The target is a PRD domain-containing protein from Clostridium butyricum.

Target sequence: MNTRKKLNNSIYITLTDHINTLLERAATNAYVKNTMLWDIKRIYRDEFKIARDVVCRINERLGSNFDDNEAASITMHIVNAELETNMKTAVDITKTMTDILNIVKYHFKIIYDEECLSYYRFVTHLLFFTQRVFNSKTYTNDKETDLFDMVKEKYSEMYKCTLKIKEFLYDEYNYDLEDEECLYLTIHIAKVVRESKSL

Starting nanobody, numbered sequentially along the chain: QVQLQESGGGLVQAGGSLRLSCAVSGIDISDFNMYWYRQAPGKQRELVAIITIDDVTFYADSAKGRFTISRDNTKNTVYLQMDNLKPEDTAVYYCNARWWPTDYWGQGTQVTVSS

Predicted structure:
Amino acid sequence: MNTRKKLNNSIYITLTDHINTLLERAATNAYVKNTMLWDIKRIYRDEFKIARDVVCRINERLGSNFDDNEAASITMHIVNAELETNMKTAVDITKTMTDILNIVKYHFKIIYDEECLSYYRFVTHLLFFTQRVFNSKTYTNDKETDLFDMVKEKYSEMYKCTLKIKEFLYDEYNYDLEDEECLYLTIHIAKVVRESKSL
Amino acid sequence: QVQLQESGGGLVQAGGSLRLSCAVSGIDISDFNMYWYRQAPGKQRELVAIITIDDVTFYADSAKGRFTISRDNTKNTVYLQMDNLKPEDTAVYYCNARWWPTDYWGQGTQVTVSS
């Protein structure tokens, strides 16, 4: 929306240094590409729409030709402010989410339906999980329930995919995914896969 | 402020039925797995039923075939239909919403089944 609903006024403060860089780059025709453009677009849809509007207004004021590459860069500044972190961590979170989405995609050989509510919810939950990977040590809960085993059996193929994600997170970040997290991911994977198309 | 409020408990004769409701405010239940637990006097709290965000249901062995968990996302309410009630079903029943790693609990509603 074009109101300041709330992204908090701090988002405009965090963009100030980036906007100064855009002014310099427009003056010298130094337009750059964002190598994560497609991942940023599909993961941060709402923020990307805001960023495209910002780019449009900058182009109008400066007579510049910034494109979606600059919108992706602005998106990461919005995301960094929302996560209250540094840009390196925000980029690492985004990359980790992309890697997890790809593990699911290739395991099931699907194309996500990115307009479905289940996809949006899965991405939102992945953001929460990846923040834990970068913000805290593994929380261990040794208690398993009989119901967890029943879910593993009913969702066995989705659970196999969850084990690949668990291995990825352990190998890359020394994060040991807890049984409750595995149950949670398995159920979300099941729903998003059912609403996706096969390749 | 998140609040889970159970209702629908009470006294019922064996073989009877009750429908428990869990009215939720402060969160959207469509984002959560929803659980029913119960705790009889002097016993540990035990799981009764789960309904996942994917609308898949699971039941403890003691509940299978007699209890049905459901939800109405438009009313932000979760239900437990309890049929063919037995005295051993006497307990305080709790509603639980989980969004890993956060969860929320209701205060419980008493179910008493007389023989």

All structures and binding effects here are computational predictions, and nothing has been measured experimentally.

## Candidate 1

The binder's N33 grazes target I187, while its D54 rests against K191 and forms a salt bridge with R194. If N33S/D54Q were made, would you predict a stronger or weaker binder?

Prediction: Weaker. The model finds no reliable placement for the candidate. Glutamine cannot keep the salt bridge, but either edit could be responsible. The starting design remains the parent sequence.

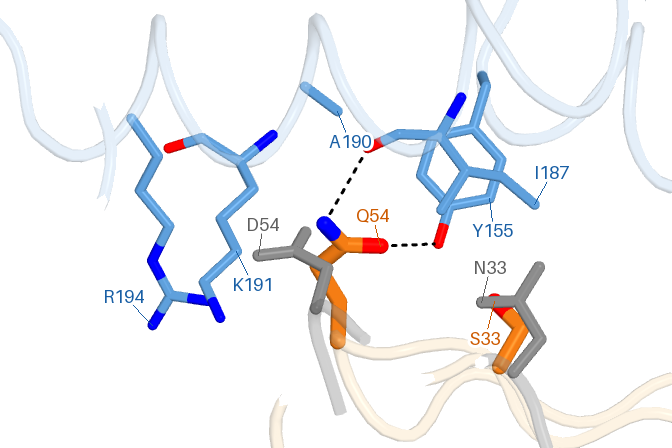
N33S/D54Q near target I187, K191 and R194, with old side chains gray, new ones orange and target residues blue. Here and below, any dashes link polar atoms that lie close in one sampled model; the description keeps to bonds found in a majority of the models.

## Candidate 2

In CDR1, S30 hydrogen-bonds to target R121, and D31 pairs with its charge. How would predicted binding shift if the binder took on S30R/D31K?

Prediction: It would likely weaken. The binding position becomes uncertain, plausibly because two positive side chains now face an arginine. Neither edit is kept.

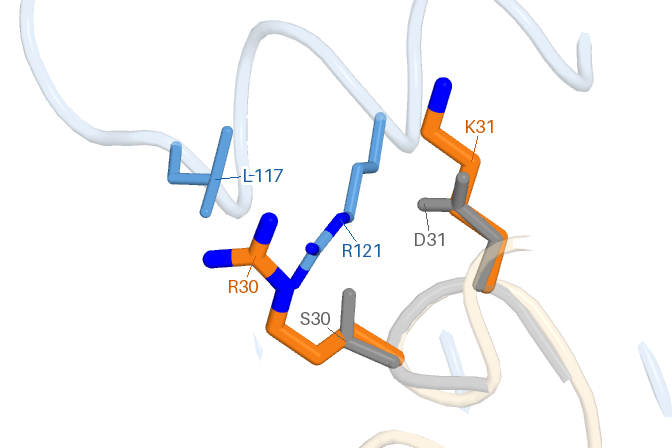
S30R/D31K laid onto the parent's pose, beside target L117 and R121.

## Candidate 3

P101, in CDR3, lies against target F128 and R132. If we introduce P101N, does predicted binding go down?

Prediction: No, it holds about steady. N101 leans on target Y139 instead, and binder W99 picks up H188. The new contacts may offset the old, and the parent sequence stays unchanged.

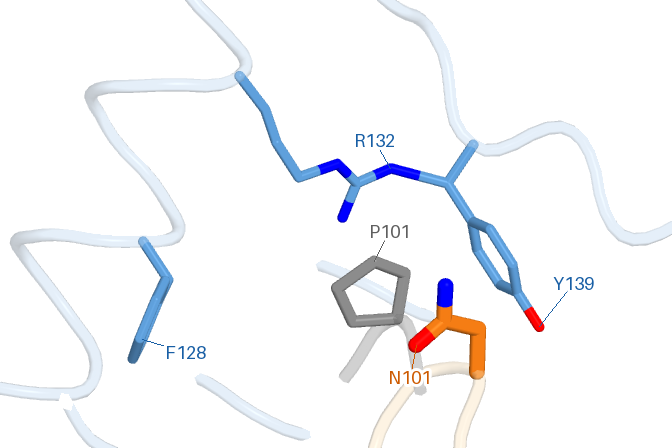
P101N with target F128, R132 and Y139.

## Candidate 4

Binder D31 has its salt bridge to R121, and I53 in CDR2 sits against target H188. Is the target expected to be bound less tightly after D31M/I53V?

Prediction: No, about equally tightly. M31 lies along R121, V53 still reaches H188, and binder W99 gains a hydrogen bond to H125. Packing may make up for the lost charge pair. The edits are not carried forward.

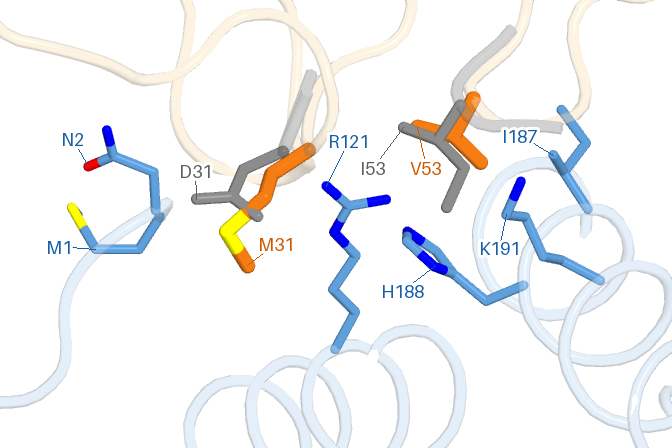
D31M/I53V with target R121, I187, H188 and K191.

## Candidate 5

In CDR2, T52 contacts target I187, and V56 contacts K154 and Y155. Would T52S/V56I give a stronger or weaker binder in the model?

Prediction: Weaker, with no dependable pose. Removing one methyl group and adding another may upset a close fit, though the two effects cannot be separated. Both edits are dropped.

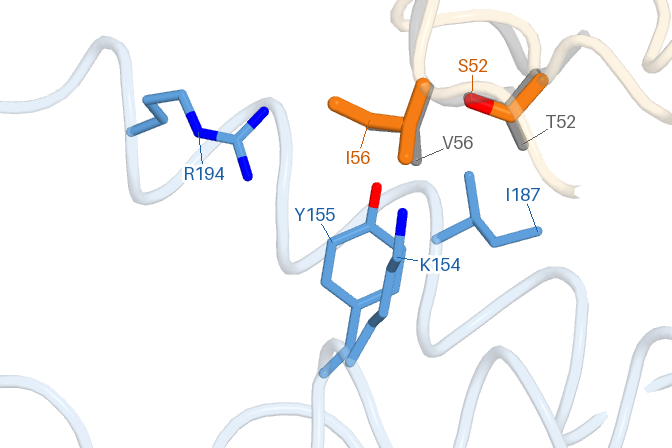
T52S/V56I with target K154, Y155 and I187.

## Candidate 6

R98, in CDR3, only brushes target E180. How would R98L shift computed binding?

Prediction: It would likely weaken sharply. The model cannot place the binder with confidence, a result that so light a contact does not explain. Arginine may support the loop's shape or complement nearby acidic target residues, and it stays.

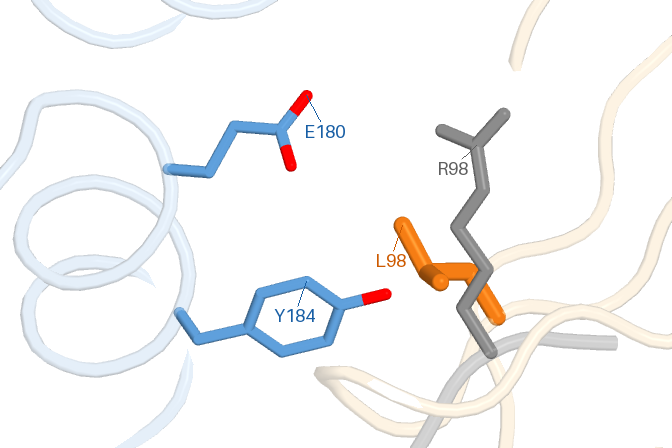
R98L with target E180 and Y184.

## Candidate 7

Binder I50 touches target L147, and D54 meets K191 and R194. With I50F/D54E, does modelled binding go down?

Prediction: No, it stays roughly level. F50 still touches L147. The longer E54 keeps the R194 salt bridge, packs against Y155, A190, K191 and R194, and hydrogen-bonds to K191's backbone. However, binder F58 loses L147 and W100 loses F129, perhaps cancelling those gains. The parent sequence stands.

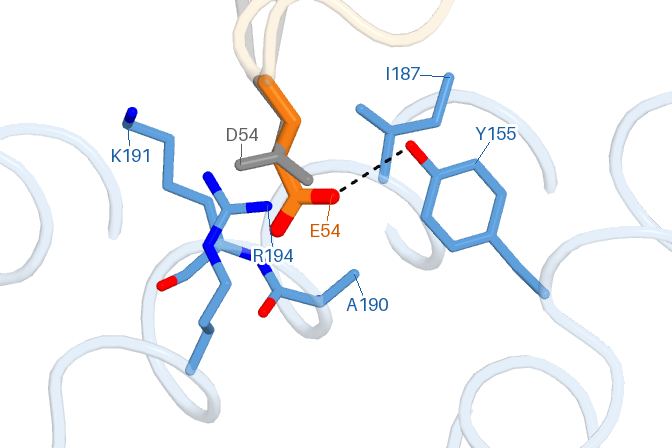
D54E with target Y155, A190, K191 and R194.

## Candidate 8

Binder I53 rests on H188, and V56 on K154 and Y155. Will the modelled hold on the target be looser after I53G/V56W?

Prediction: Yes, looser, and no clear pose emerges. Glycine removes a packing side chain, while tryptophan may crowd a space that fits valine. Neither is adopted.

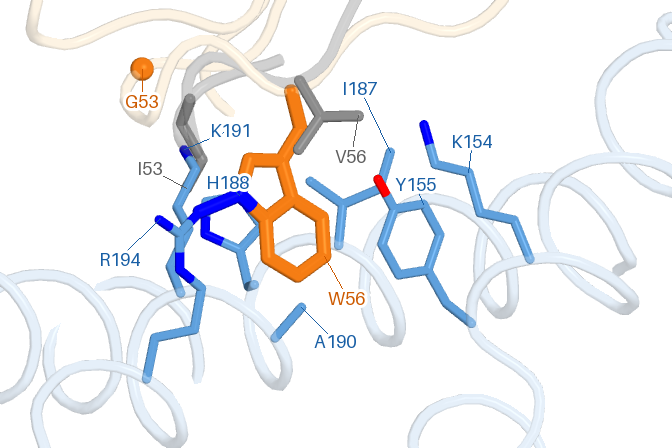
I53G/V56W with target K154, Y155 and H188.

## Candidate 9

Binder F58 spreads across target L147, M150, V151, K154 and Y155, while R98 skims E180. If F58K/R98Y were made, would you expect a stronger or weaker binder?

Prediction: Much weaker, with an unresolved binding position. Lysine seems a poor match for this largely hydrophobic patch, but replacing R98 alone was already very costly, so F58K's share is unknown. The candidate is discarded.

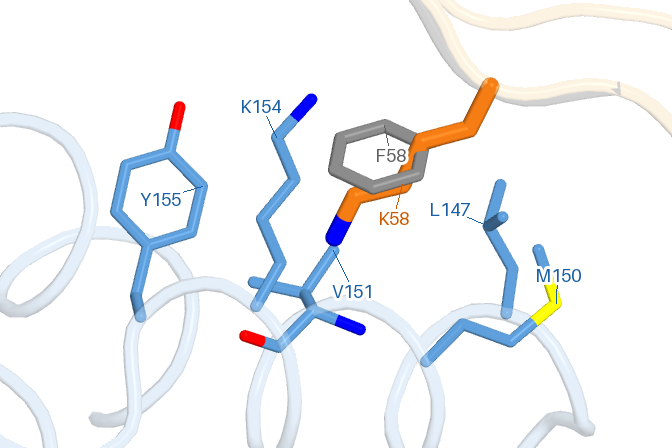
F58K laid onto the parent's pose, with target L147, M150, V151, K154 and Y155.

## Candidate 10

Binder I53 contacts H188, and P101 contacts F128 and R132. How would predicted binding respond to I53S/P101Y?

Prediction: It would likely weaken. No trustworthy pose is found. Serine offers less nonpolar surface, and tyrosine may be too bulky where asparagine was tolerated. The parent sequence is retained.

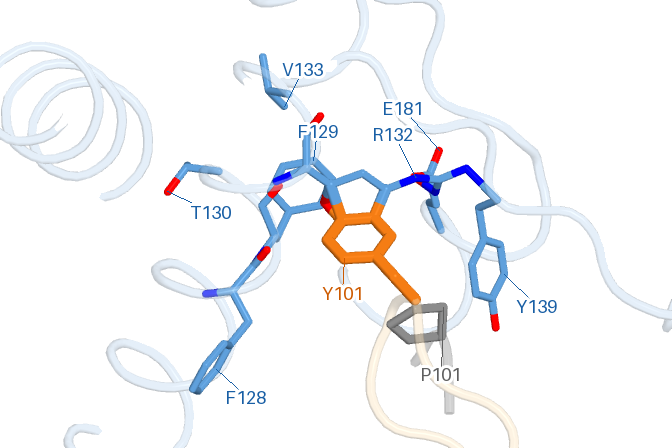
P101Y with target F128, F129, R132 and Y139.

## Candidate 11

Binder S30 hydrogen-bonds to R121, and W99 lies against target T124 and H125. If we introduce S30D/W99G, does predicted binding go down?

Prediction: No, it goes up. D30 forms a salt bridge with R121 and a backbone hydrogen bond to K191. G99 only grazes Y184, and binder D31 gains a hydrogen bond to H125. The added charge probably suits this basic patch, and losing the bulky ring may let the loops settle, but neither edit is tested alone. This becomes the parent sequence.

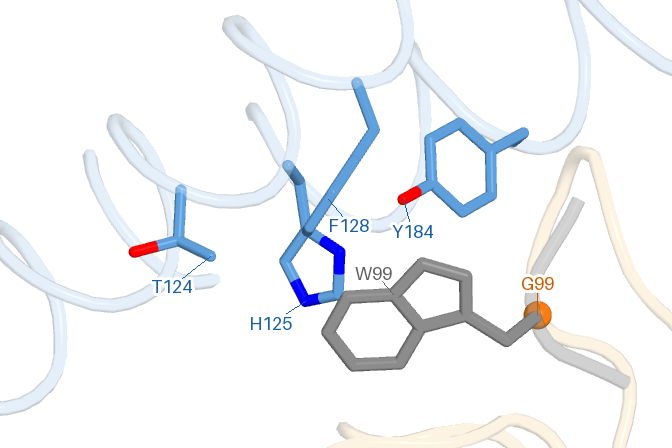
W99G with target T124, H125, F128 and Y184.

## Candidate 12

In the new parent sequence, I53 contacts target I187, H188 and K191, while D54 touches Y155 and pairs with R194. Is the target expected to be bound less tightly after I53M/D54E?

Prediction: Yes, less tightly. M53 keeps I187 and H188 but loses K191. E54 retains its partners and adds A190 and K191, including a hydrogen bond to the latter's backbone. Binder D30 also pairs with K191, and Y35 reaches E144. These gains leave the decline unexplained, though two longer, more flexible side chains may be costly to hold still. Neither edit is kept.

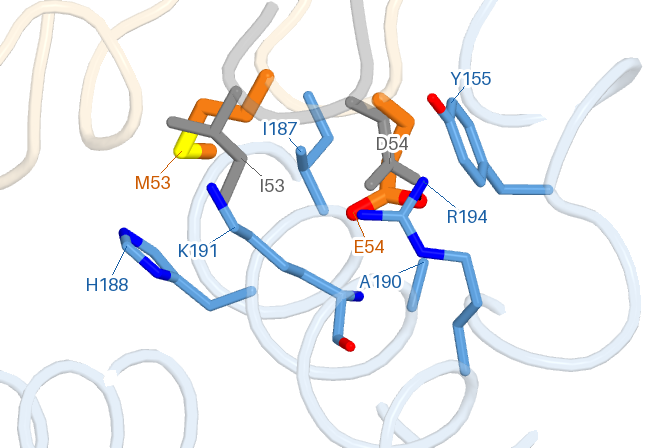
I53M/D54E with target Y155, I187, H188, K191 and R194.

## Candidate 13

Binder G99 makes only glancing contact with target Y184. Would you predict a stronger or weaker binder with G99Y?

Prediction: Weaker. Y99 hydrogen-bonds to H125 and packs against it and H188, but the pose moves. Although binder D30 gains packing with R121, D31 loses its H125 hydrogen bond, T52 loses I187 and I53 loses K191. The ring appears to win contacts at its neighbors' expense, so glycine stays.

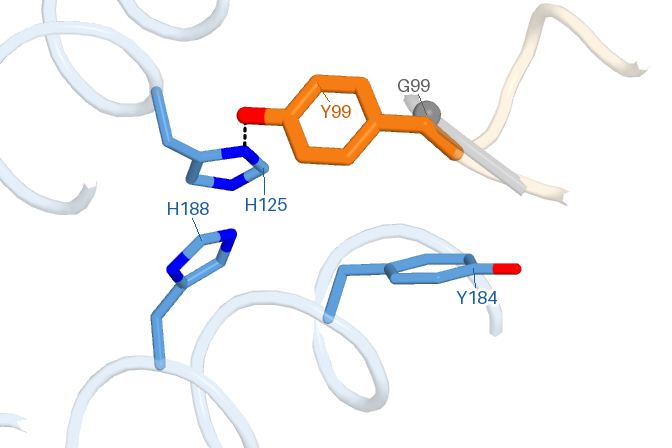
G99Y with target H125, Y184 and H188.

## Candidate 14

Binder D31 now packs against R121, pairs with its charge and hydrogen-bonds to H125. How would D31N shift computed binding?

Prediction: It would likely weaken. N31 keeps only the packing, while binder Y35 picks up E144. Asparagine is nearly the same shape, so the lost polar bonds are the probable cause. Charge may not be the only solution, since the more hydrophobic methionine was tolerated alongside I53V in the earlier parent. D31 is retained.

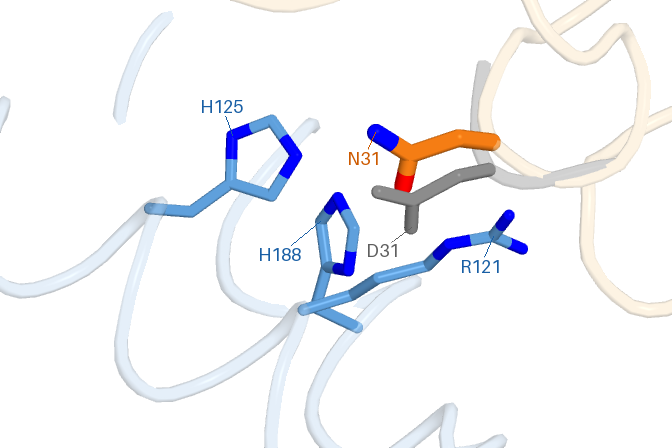
D31N with target R121, H125 and H188.

## Candidate 15

Binder D54 touches target Y155 and forms a salt bridge with R194. If we introduce D54I, does modelled binding go down?

Prediction: No, it goes up. I54 nestles among Y155, I187, A190, K191 and R194, and the pose shifts. Binder D30 gains a salt bridge to K191, T52 trades a Y155 hydrogen bond for contact with L147, and F58 moves from L147 to D146. Lysine and arginine have long nonpolar stems, so this site may reward hydrophobic packing more than charge pairing. That would also fit the lack of improvement in candidates with polar glutamine or glutamate here. D54I joins the parent sequence.

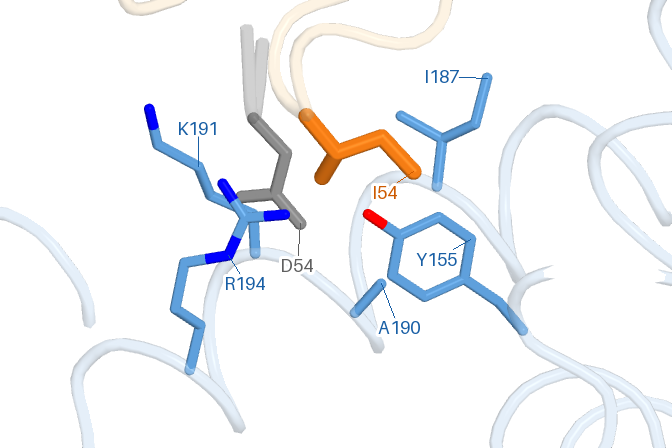
D54I with target Y155, I187, A190, K191 and R194.

## Candidate 16

Binder T57 lightly touches target M150, and D103 has no lasting contact with the target. Will the target be bound less tightly in the model after T57V/D103N?

Prediction: No, more tightly. V57 still only brushes M150, while N103 hydrogen-bonds to target N141. Binder W100 gains packing and a backbone hydrogen bond with H125, plus a hydrogen bond to E181, but leaves R132. P101 loses F128, and D31 loses its R121 salt bridge. A neutral amide may suit a target loop carrying D142 and E144 better than an acid does, though V57 could also contribute. Both edits enter the parent sequence.

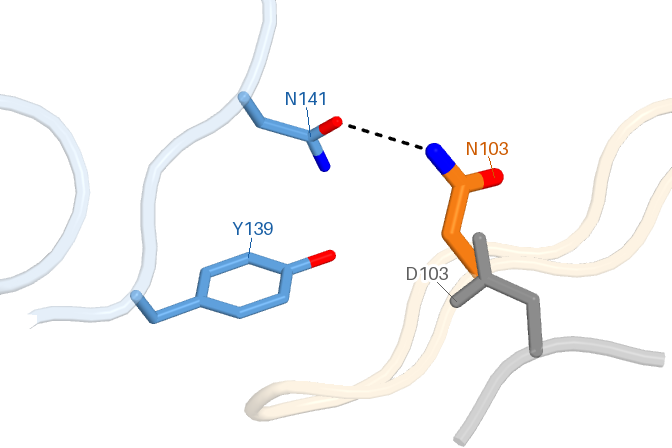
D103N with target Y139 and N141.

## Candidate 17

Binder D28 forms a salt bridge with R121, and I50 rests against target L147. If D28G/I50M were made, would you expect a stronger or weaker binder?

Prediction: Much weaker. G28 has no steady partner, while M50 still touches L147. The binder's D30 also loses its K191 salt bridge, F58 loses D146, and W100 loses its E181 hydrogen bond. Removing an acid and loosening CDR1 is a plausible cause, although methionine may share the blame. The edits are dropped.

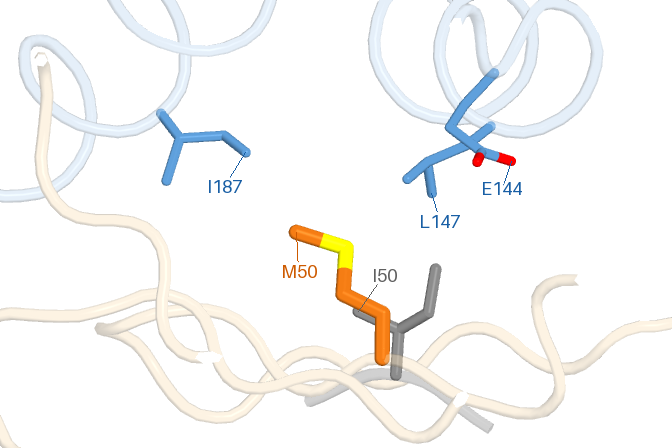
I50M with target E144, L147 and I187.

## Candidate 18

Binder D31 lies against R121 and H125, hydrogen-bonding to the latter, and G99 skims Y184. How would predicted binding shift if the binder took on D31E/G99D?

Prediction: It would likely weaken greatly. E31 forms a salt bridge with R121 but leaves H125, and D99 hydrogen-bonds to H188. Binder W100 gains packing with R132 and E181 while losing its packing and backbone bond with H125, and D30 loses its K191 salt bridge. The larger side chains may disturb the fit around H125, with neither singled out. The parent sequence is unchanged.

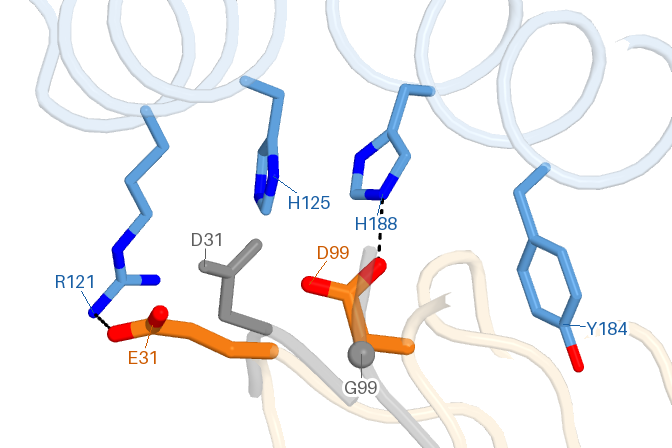
D31E/G99D with target R121, H125, Y184 and H188.

## What the predictions favor

The best design is candidate 16, which carries S30D/W99G/D54I/T57V/D103N. It has a confidently modelled interface and is predicted to bind far better than the starting nanobody.

Final sequence: QVQLQESGGGLVQAGGSLRLSCAVSGIDIDDFNMYWYRQAPGKQRELVAIITIIDVVFYADSAKGRFTISRDNTKNTVYLQMDNLKPEDTAVYYCNARGWPTNYWGQGTQVTVSS

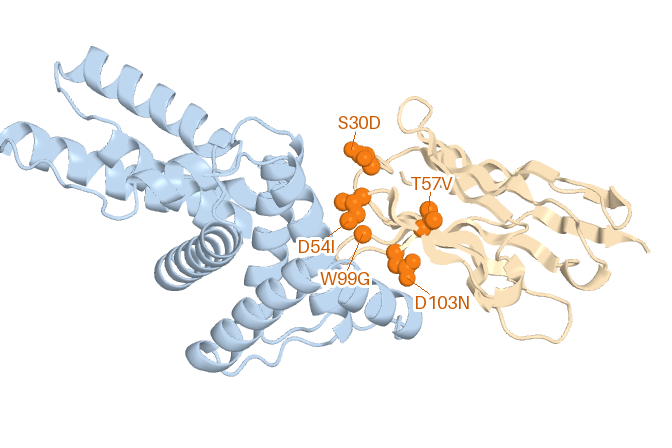
The final complex, with the target pale blue, the binder pale orange and side chains that differ from the start as orange spheres.

The predictions favor short acidic side chains in CDR1. Binder D28 and D30 pair with target R121, D30 also pairs with K191, and D31 hydrogen-bonds to H125. In CDR2 they favor hydrophobic packing: I50 on L147, I53 on I187, H188 and K191, I54 among Y155, A190, K191 and R194, V56 on M150 and Y155, and F58 on D146 and M150.

In CDR3, glycine at 99 is favored beside the large aromatic W100, which contacts target H125, F129, Y184, L185 and H188 and hydrogen-bonds to E181. The target's loop takes mostly polar partners: binder R98 and Y37 bond with E144, N103 bonds with N141, and P101 rests on Y139 and nearby R132.

The predictions argue against replacing binder R98, swapping D31 for asparagine or putting bulk back at 99. Evidence from paired edits also discourages positive charges facing target R121, removing the acid at binder position 28, and very small or polar residues at 53. Above all, a new contact seems worth having only when it spares the fit around it.